Recognition of a Lentisphaerota C_GCAxxG_C_C family protein by a nanobody

Target, a C_GCAxxG_C_C family protein from Lentisphaerota: MGKADIARELFLSGANCCQSVAGAFAEECGMDQSTMLRLASGFGAGVARLREVCGAASGIVIVVGLLDGNDNVSDKAAKDAHYDLVQKLLGTFKAEAGSLICRDLLELEPKQSDGPVSEARTDAYYKERPCTRIVVLAAKILEKYIEGRSRA

Starting binder, a nanobody numbered sequentially along its chain: QVQLVESGGGSVQAGGSLRLSCAASGRILGKFSAAWFRQAPGKERENVAVIYSADGEIYYAESVKGRFTISRDNAKNTVYLQMNSLKPEDTAVYYCAALIRVRDSRGRLQVKLYWGQGTQVTVSS

Modelled complex:
């Protein structure tokens, strides 16, 4: 019972992939969950249903930025180190999920972009899509990363 | 505000039984998933048992299978851990945890993990 279970429950309650992943780690990031959910609102469905970067992957980026991000914008070494960290975490995500891109994960048409009206959250929606599994995967990658930080 | 309060801990001889209770109070939206964890001195906290809200699926740590039973009373918002055939190795502080849906001050849904303060279980040889 941990952050991956929170992410799953958020998703099953109607949150998008990014809200689910980022929202599950709000406490770790020093934020209330409502604020994190608002921040993450537009990243779902490959950025507002444009079917680009997967919302779960974007959730990883948001959480890691709040935990270990660079707020000294003139420090190039810190910027580069943070990009290296993010690339490693997203590399793990890509290897296990198959892609960083929503349309690829959903097996949609090449270059497909959808309108703003979201699908109903039915049992068929959850059964026919990989998104619940992908949300859990992203949360588990973050759990493992955070555990590694604490043991250092 | 949601609070989890454990009770039922204490001292018992090896082979004995105890029943732990975890009562959730506050404004709770529907059923919740719950777990029991334990932490022995000098060891990391470990998950002992889980009961999930959606399908009632139950998981046990291998070390307690067949001896411990997790259950819940939804009318009382209470989760139980029946511990039978207790061993000295079961000595620990036992914590309940619950995954609970709540509403914030603006009525917005939150999903949070709550922890009790723990109850001591001591099993003598």
């Amino acid at each position: 019972m941990g952050k991956a279970d929170i992410a799953r429950e958020l998703f099953l309650s109607g949150a998008n992939c990014c809200q689910s992943v980022a929202g599950a780690f709000a406490e770790e990031c020093g934020m209330d969950q409502s604020t994190m959910l608002r921040l993450a609102s537009g990243f779902g469905a490959g950025v507002a249903r444009l079917r680009e970067v997967c919302g779960a992957a974007s959730g990883i980026v948001i959480v890691v930025g709040l935990l270990d991000g660079n707020d000294n914008v003139s420090d190039k070494a810190a910027k580069d180190a943070h990009y290296d960290l993010v690339q490693k975490l997203l590399g793990t995500f890509k290897a296990e999920a198959g892609s960083l891109i929503c349309r690829d994960l959903l097996e949609l048409e090449p270059k497909q972009s959808d309108g703003p009206v979201s699908e109903a959250r039915t049992d068929a929606y959850y059964k026919e899509r990989p998104c619940t599994r992908i949300v859990v995967l992203a949360a588990k990658i973050l759990e493992k990363y955070i555990e590694g930080r604490s043991r250092a | 505000q949601v609070q989890l309060v454990e009770s039922g801990g204490g001292s018992v001889q090896a082979g004995g039984s105890l029943r732990l209770s975890c009562a959730a109070s506050g404004r709770i939206l529907g059923k919740f998933s719950a777990a029991w964890f334990r932490q022995a001195p000098g060891k990391e906290r470990e998950n002992v048992a889980v009961i999930y809200s959606a399908d009632g699926e139950i998981y046990y740590a291998e070390s307690v299978k067949g001896r411990f039973t997790i259950s819940r009373d939804n009318a009382k918002n209470t989760v139980y851990l029946q511990m039978n055939s207790l061993k000295p190795e079961d000595t620990a502080v036992y914590y309940c945890a619950a995954l609970i849906r709540v509403r914030d001050s603006r009525g917005r849904l939150q999903v949070k993990l709550y922890w009790g303060q723990g109850t001591q279980v001591t099993v003598s040889s």

All structures and binding effects described here are computed predictions, and none has been measured.

Step 1. The edit is glycine in place of Leu99, in the binder's CDR3. Predicted verdict: a large loss. Leucine rests against Met1's helical neighbors on the target, Asp5, Ile6 and Glu9, whereas the glycine variant cannot be placed on the target with confidence. Removing the side chain probably leaves a gap and loosens the loop. The starting binder remains the working design.

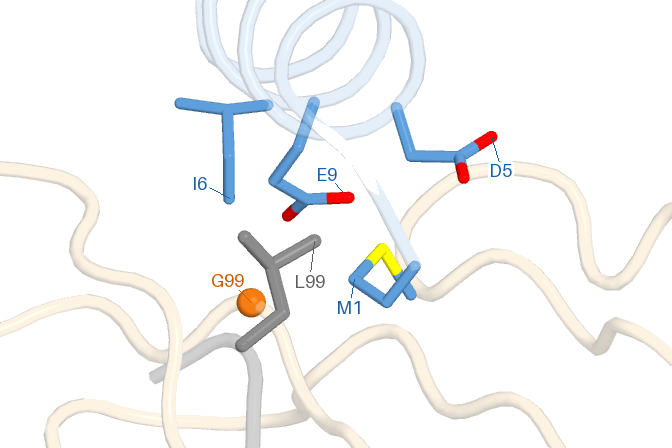
Glycine in place of Leu99 beside target Met1, Asp5, Ile6 and Glu9, with the old side chain gray, the new residue orange and the target's residues blue. In every panel, a dashed line is a polar contact in that particular model; the description keeps to bonds found in a majority of the models.

Step 2. Against the working design, phenylalanine in place of Leu109, in CDR3, is predicted to make a better binder. Leucine only grazes target Ser13 and Leu37; the ring also reaches Leu10 and Ser34, still lightly. Elsewhere, binder Ser33 and Ser53 gain hydrogen bonds to target Glu9, and Tyr52 settles against target Arg8. Binder Arg106 no longer sits close to the like-charged target Arg38, though Val111 loses its packing on target Ile6. The benefit may come from reseating the binder as a whole. The edit is kept.

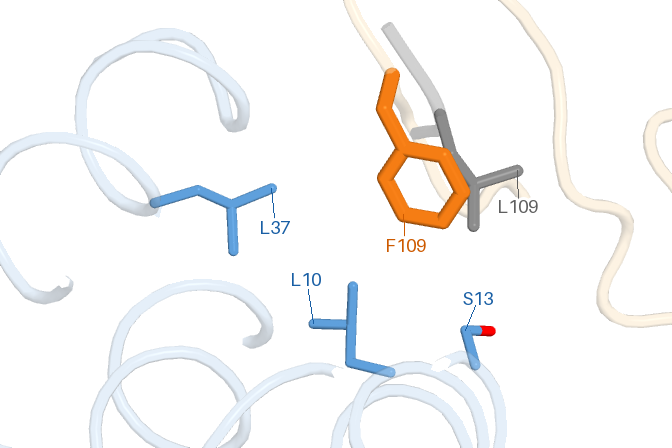
Phenylalanine in place of Leu109, with target Leu10, Ser13 and Leu37.

Step 3. Glycine in place of Lys31 in CDR1, together with valine in place of Leu99, produces tighter predicted binding than the working design. Position 31 only brushes target Glu9 before and after, and valine keeps leucine's contacts with target Met1, Asp5, Ile6 and Glu9. Binder Ala97 now packs against Met1 and Arg101 against Glu9, while Arg108 pairs with target Asp32. The binder's Ser33 hydrogen bond to Glu9 and Glu57 salt bridge to target Arg8 disappear. Neither edit can be credited alone, and both are carried forward.

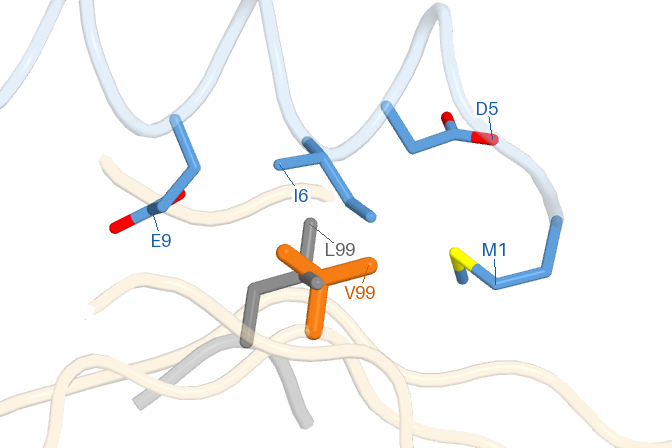
Valine in place of Leu99, with target Met1, Asp5, Ile6 and Glu9.

Step 4. For serine in place of Arg101, in CDR3, the predicted change in binding is a decrease. Arginine lies along target Glu9 and Ser13, forming a salt bridge with the first and a hydrogen bond with the second. Serine, short and uncharged, scarcely reaches either, which probably explains the loss. Arg101 stays.

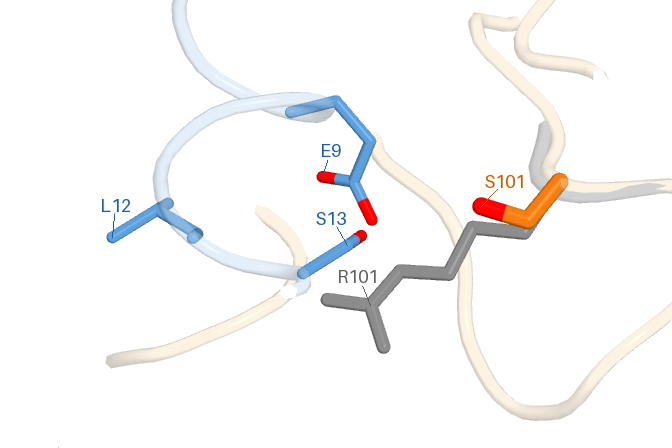
Serine in place of Arg101, with target Glu9, Leu12 and Ser13.

Step 5. In the variant with threonine in place of Val111 and aspartate in place of Leu113, both in CDR3, predicted recognition of the target is far poorer. Threonine keeps the backbone hydrogen bond to target Gln33 and the contact with Leu10, but gives up Ile6 and Glu9. Aspartate holds target Ile6 but loses Met1. Binder Ser33 regains its bond to Glu9, while Arg101 loses its salt bridge and packing there and Phe109 leaves target Ser13. Polar groups likely suit this nonpolar patch poorly, although the two effects cannot be separated. Both edits are dropped.

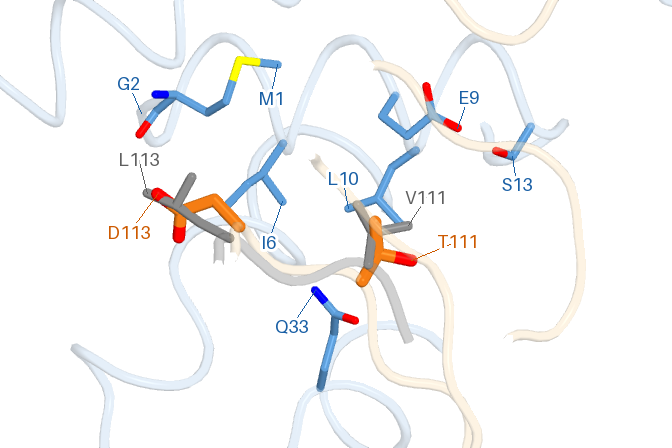
Threonine in place of Val111 and aspartate in place of Leu113, with target Met1, Ile6, Glu9, Leu10 and Gln33.

Step 6. The edit is histidine in place of Arg101. Predicted verdict: a large loss. Histidine offers a hydrogen bond to target Glu9, but arginine's salt bridge, packing and bond to target Ser13 are gone. Binder Tyr52 also leaves target Arg8, while Arg108 gains a hydrogen bond to target Ser34. A shorter, mostly neutral ring appears unable to replace arginine's reach and charge. The working design stands.

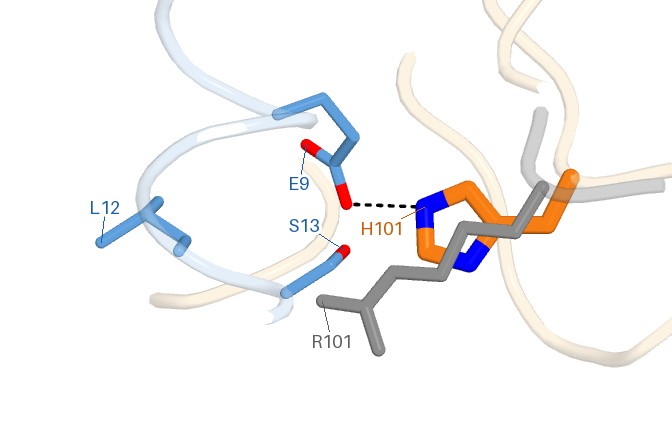
Histidine in place of Arg101, with target Glu9, Leu12 and Ser13.

Step 7. Against the working design, aspartate in place of Tyr52 in CDR2, with valine in place of Phe109, is predicted to leave a poorer binder. Aspartate exchanges tyrosine's packing on target Arg8 for a salt bridge, but binder Asp55 loses its own bridge to that arginine. Phenylalanine has rested on target Ser13 since step 3, whereas valine merely skims Leu37. Binder Ala97 parts from target Met1, and Arg108 from target Asp32. The new ion pair seems only to replace an old one. Neither edit is kept.

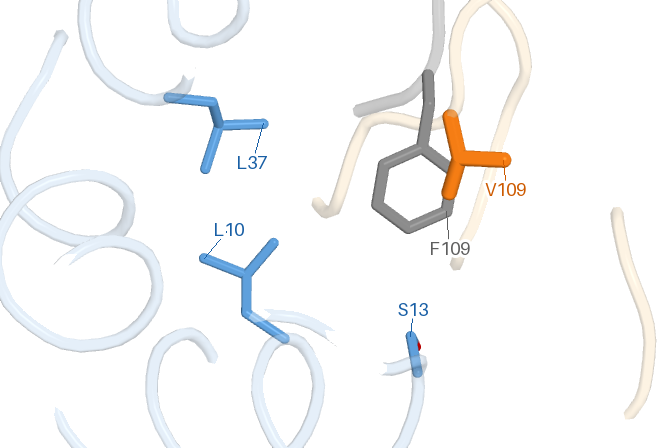
Valine in place of Phe109, with target Leu10, Ser13 and Leu37.

Step 8. Glutamate in place of the binder's Ser33 in CDR1, combined with methionine in place of Phe109, produces much looser predicted binding than the working design. Serine sits lightly by target Met1, Arg8 and Glu9. Glutamate presses against Met1 and Asp5 and pairs with Arg8, but brings its charge close to the acidic Asp5, and binder Asp55 loses its bridge to Arg8. Methionine only grazes target Ser13 and Leu37. Binder Arg108 leaves target Asp32 and Ser34, while Gln110 meets target Gln33. The pair is discarded.

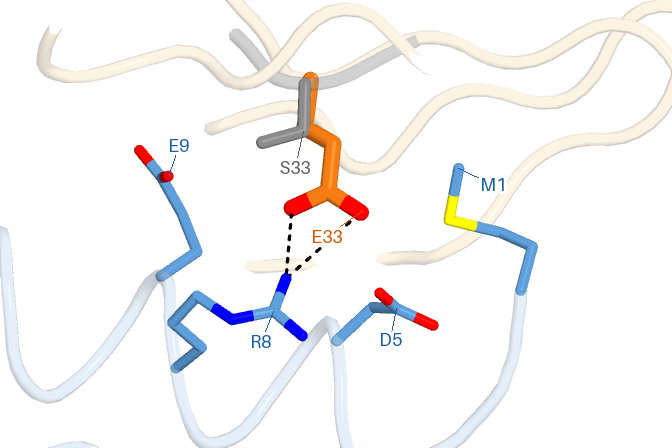
Glutamate in place of Ser33, with target Met1, Asp5, Arg8 and Glu9.

Step 9. For leucine in place of Val50, in CDR2, predicted binding is about the same. Valine just reaches target Met1, and the longer leucine packs against it. Met1 is already surrounded by binder side chains, so further cover may add little. Val50 is retained.

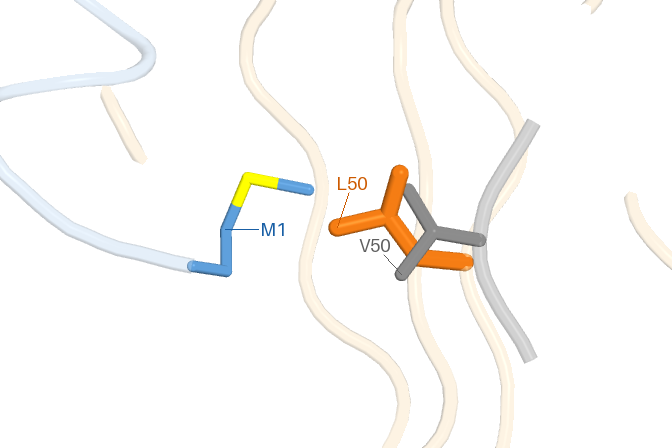
Leucine in place of Val50, with target Met1.

Step 10. In the variant with methionine in place of Phe109 alone, predicted recognition is poorer. As in step 8, packing on target Ser13 fades to a light touch on Ser13 and Leu37, binder Arg108 leaves target Asp32 and Ser34, and Gln110 meets target Gln33. A flexible chain may support this part of CDR3 less well than a ring. The loss is smaller than in step 8, suggesting that binder Glu33 added a penalty there, perhaps through repulsion from target Asp5. Phe109 stays.

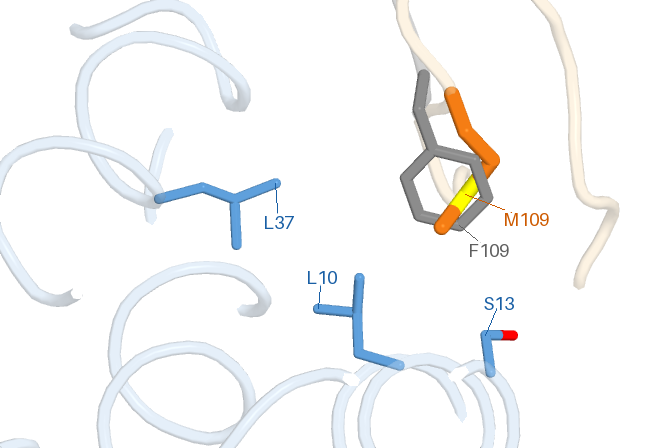
Methionine in place of Phe109, with target Leu10, Ser13 and Leu37.

Step 11. The edit is isoleucine in place of Arg101. Predicted verdict: a loss. Isoleucine makes only glancing contact with target Glu9 and Ser13 and can form neither of arginine's polar bonds. With serine and histidine also faring worse, the site appears to need length and positive charge, though the contacts do not clearly explain why histidine costs most. The edit is set aside.

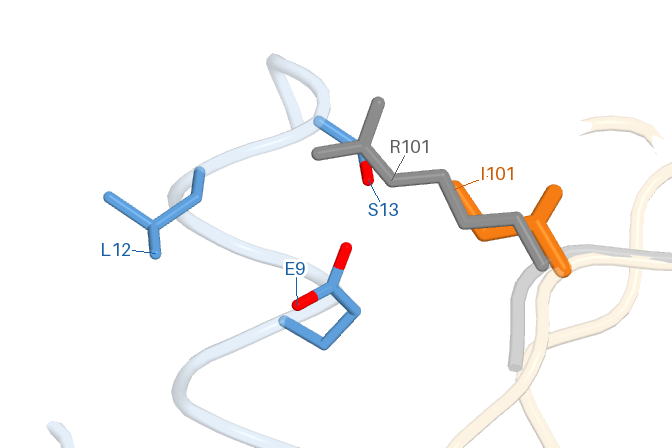
Isoleucine in place of Arg101, with target Glu9, Leu12 and Ser13.

Step 12. Against the working design, alanine in place of Ser53 in CDR2, with lysine in place of Leu113, is predicted to leave a far poorer binder. Alanine cannot make serine's hydrogen bond to target Glu9. Lysine stays against target Met1 and bonds to its backbone, but loses Ile6. New links from binder Ser33 to Glu9 and from Glu57 to target Arg8 do not compensate. A charge at 113 again accompanies a large loss, though again with a second edit. Both are dropped.

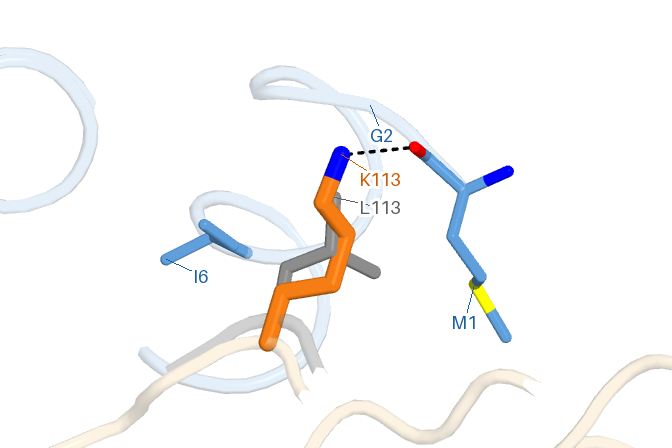
Lysine in place of Leu113, with target Met1, Gly2 and Ile6.

Step 13. Tyrosine in place of the binder's Gly31, compared with the working design, produces looser predicted binding. Glycine lies at the fringe of target Glu9, and tyrosine finds no lasting contact with the target. The contacts do not explain the loss; CDR1 may simply favor glycine's backbone freedom. Gly31 stays.

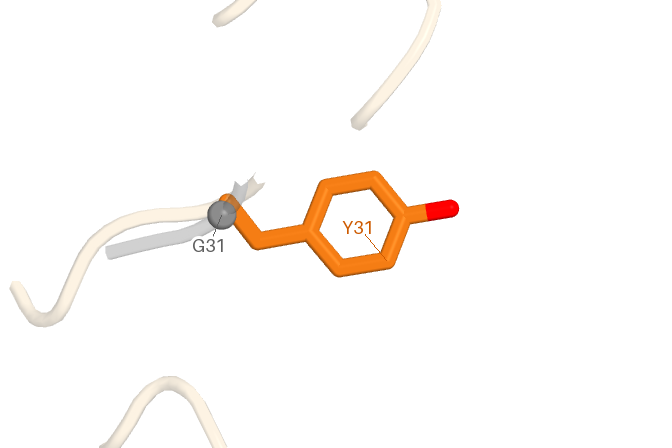
Tyrosine in place of Gly31, with no target residue near enough to be drawn.

Step 14. For phenylalanine in place of Leu113, the predicted change in binding is a decrease. Leucine spans target Met1 and Ile6, whereas the ring keeps only Met1, and binder Ala97 loses its hold on that methionine. Nonpolar character alone is apparently insufficient, and leucine's shape seems to fit better. The working design is unchanged.

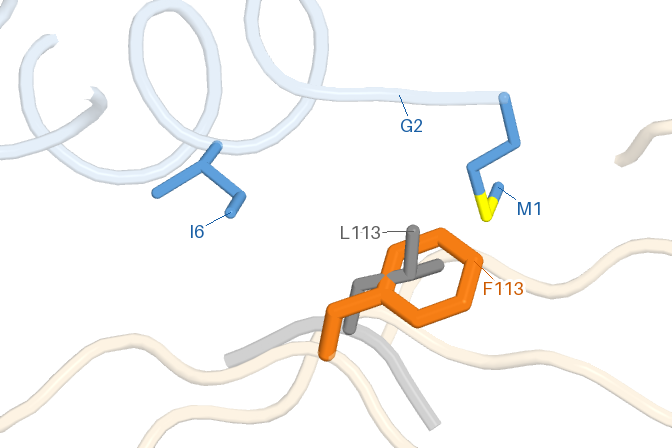
Phenylalanine in place of Leu113, with target Met1, Gly2 and Ile6.

Step 15. In the variant with lysine in place of Phe109, predicted recognition is far poorer. Lysine abandons target Ser13 and only brushes Leu37. Binder Arg108 leaves target Asp32 and Ser34 and comes close to the like-charged target Arg38, while Ser53 loses its bond to target Glu9. Removing the ring and adding positive charge probably unsettle the loop together. The edit is not kept.

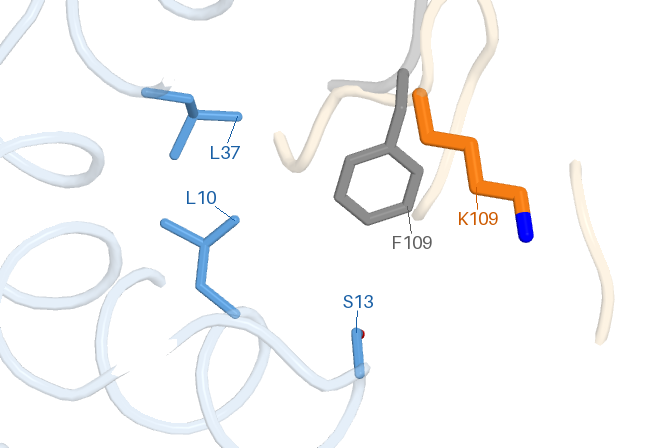
Lysine in place of Phe109, with target Leu10, Ser13 and Leu37.

Step 16. The edit is asparagine in place of Ser53. Predicted verdict: roughly neutral. Serine's hydrogen bond to target Glu9 gives way to a faint contact, so that bond appears dispensable. This hints that Lys113 caused much of the loss in step 12, although alanine at 53 is not tested alone. Ser53 is retained.

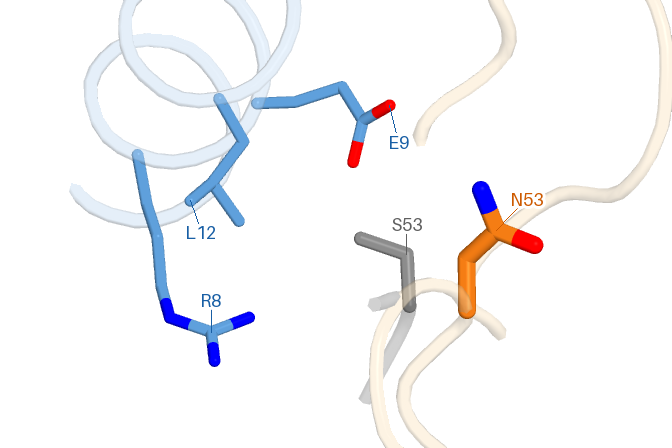
Asparagine in place of Ser53, with target Arg8, Glu9 and Leu12.

The best design is the one reached in step 3, carrying Gly31, Val99 and Phe109. It is predicted to bind far better than the starting nanobody, with moderate confidence in the modelled interface.

Final binder: QVQLVESGGGSVQAGGSLRLSCAASGRILGGFSAAWFRQAPGKERENVAVIYSADGEIYYAESVKGRFTISRDNAKNTVYLQMNSLKPEDTAVYYCAAVIRVRDSRGRFQVKLYWGQGTQVTVSS

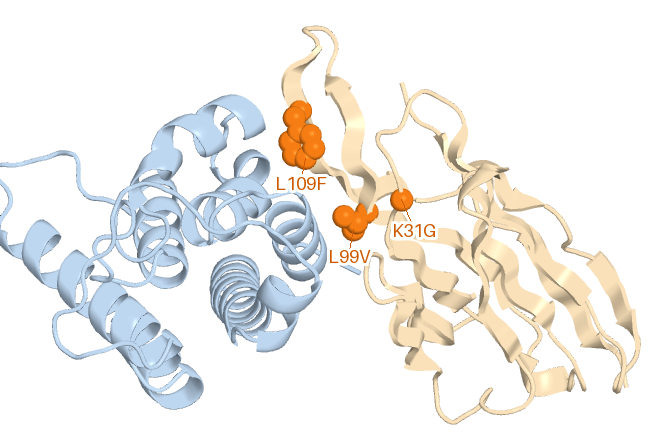
The final complex, with the target pale blue, the binder pale orange and the side chains that differ from the start as orange spheres.

The predictions favor a binder that covers the target's N-terminal helix and its surroundings with fitted nonpolar side chains. Valine or leucine at binder position 99, Val111 and Leu113 meet target Met1, Ile6 and Leu10, while Ala35, Phe37 and Ala97 help enclose Met1. Position 101 favors arginine, which engages target Glu9 and Ser13 at once. Position 109 favors an aromatic ring beside Ser13, which may also hold binder Arg108 against target Asp32. Binder Tyr52 and Asp55 supply packing and a countercharge for target Arg8. Positions 50 and 53 tolerate the modest changes tried, and position 31 prefers glycine to tyrosine.

The predictions argue against removing the side chain at 99, giving up the arginine at 101, enlarging Leu113 to a ring, or replacing Phe109, especially with lysine. On the weaker evidence of paired edits, they also disfavor a polar residue at 111, a charge at 113, and added acids that compete for target Arg8 or approach target Asp5.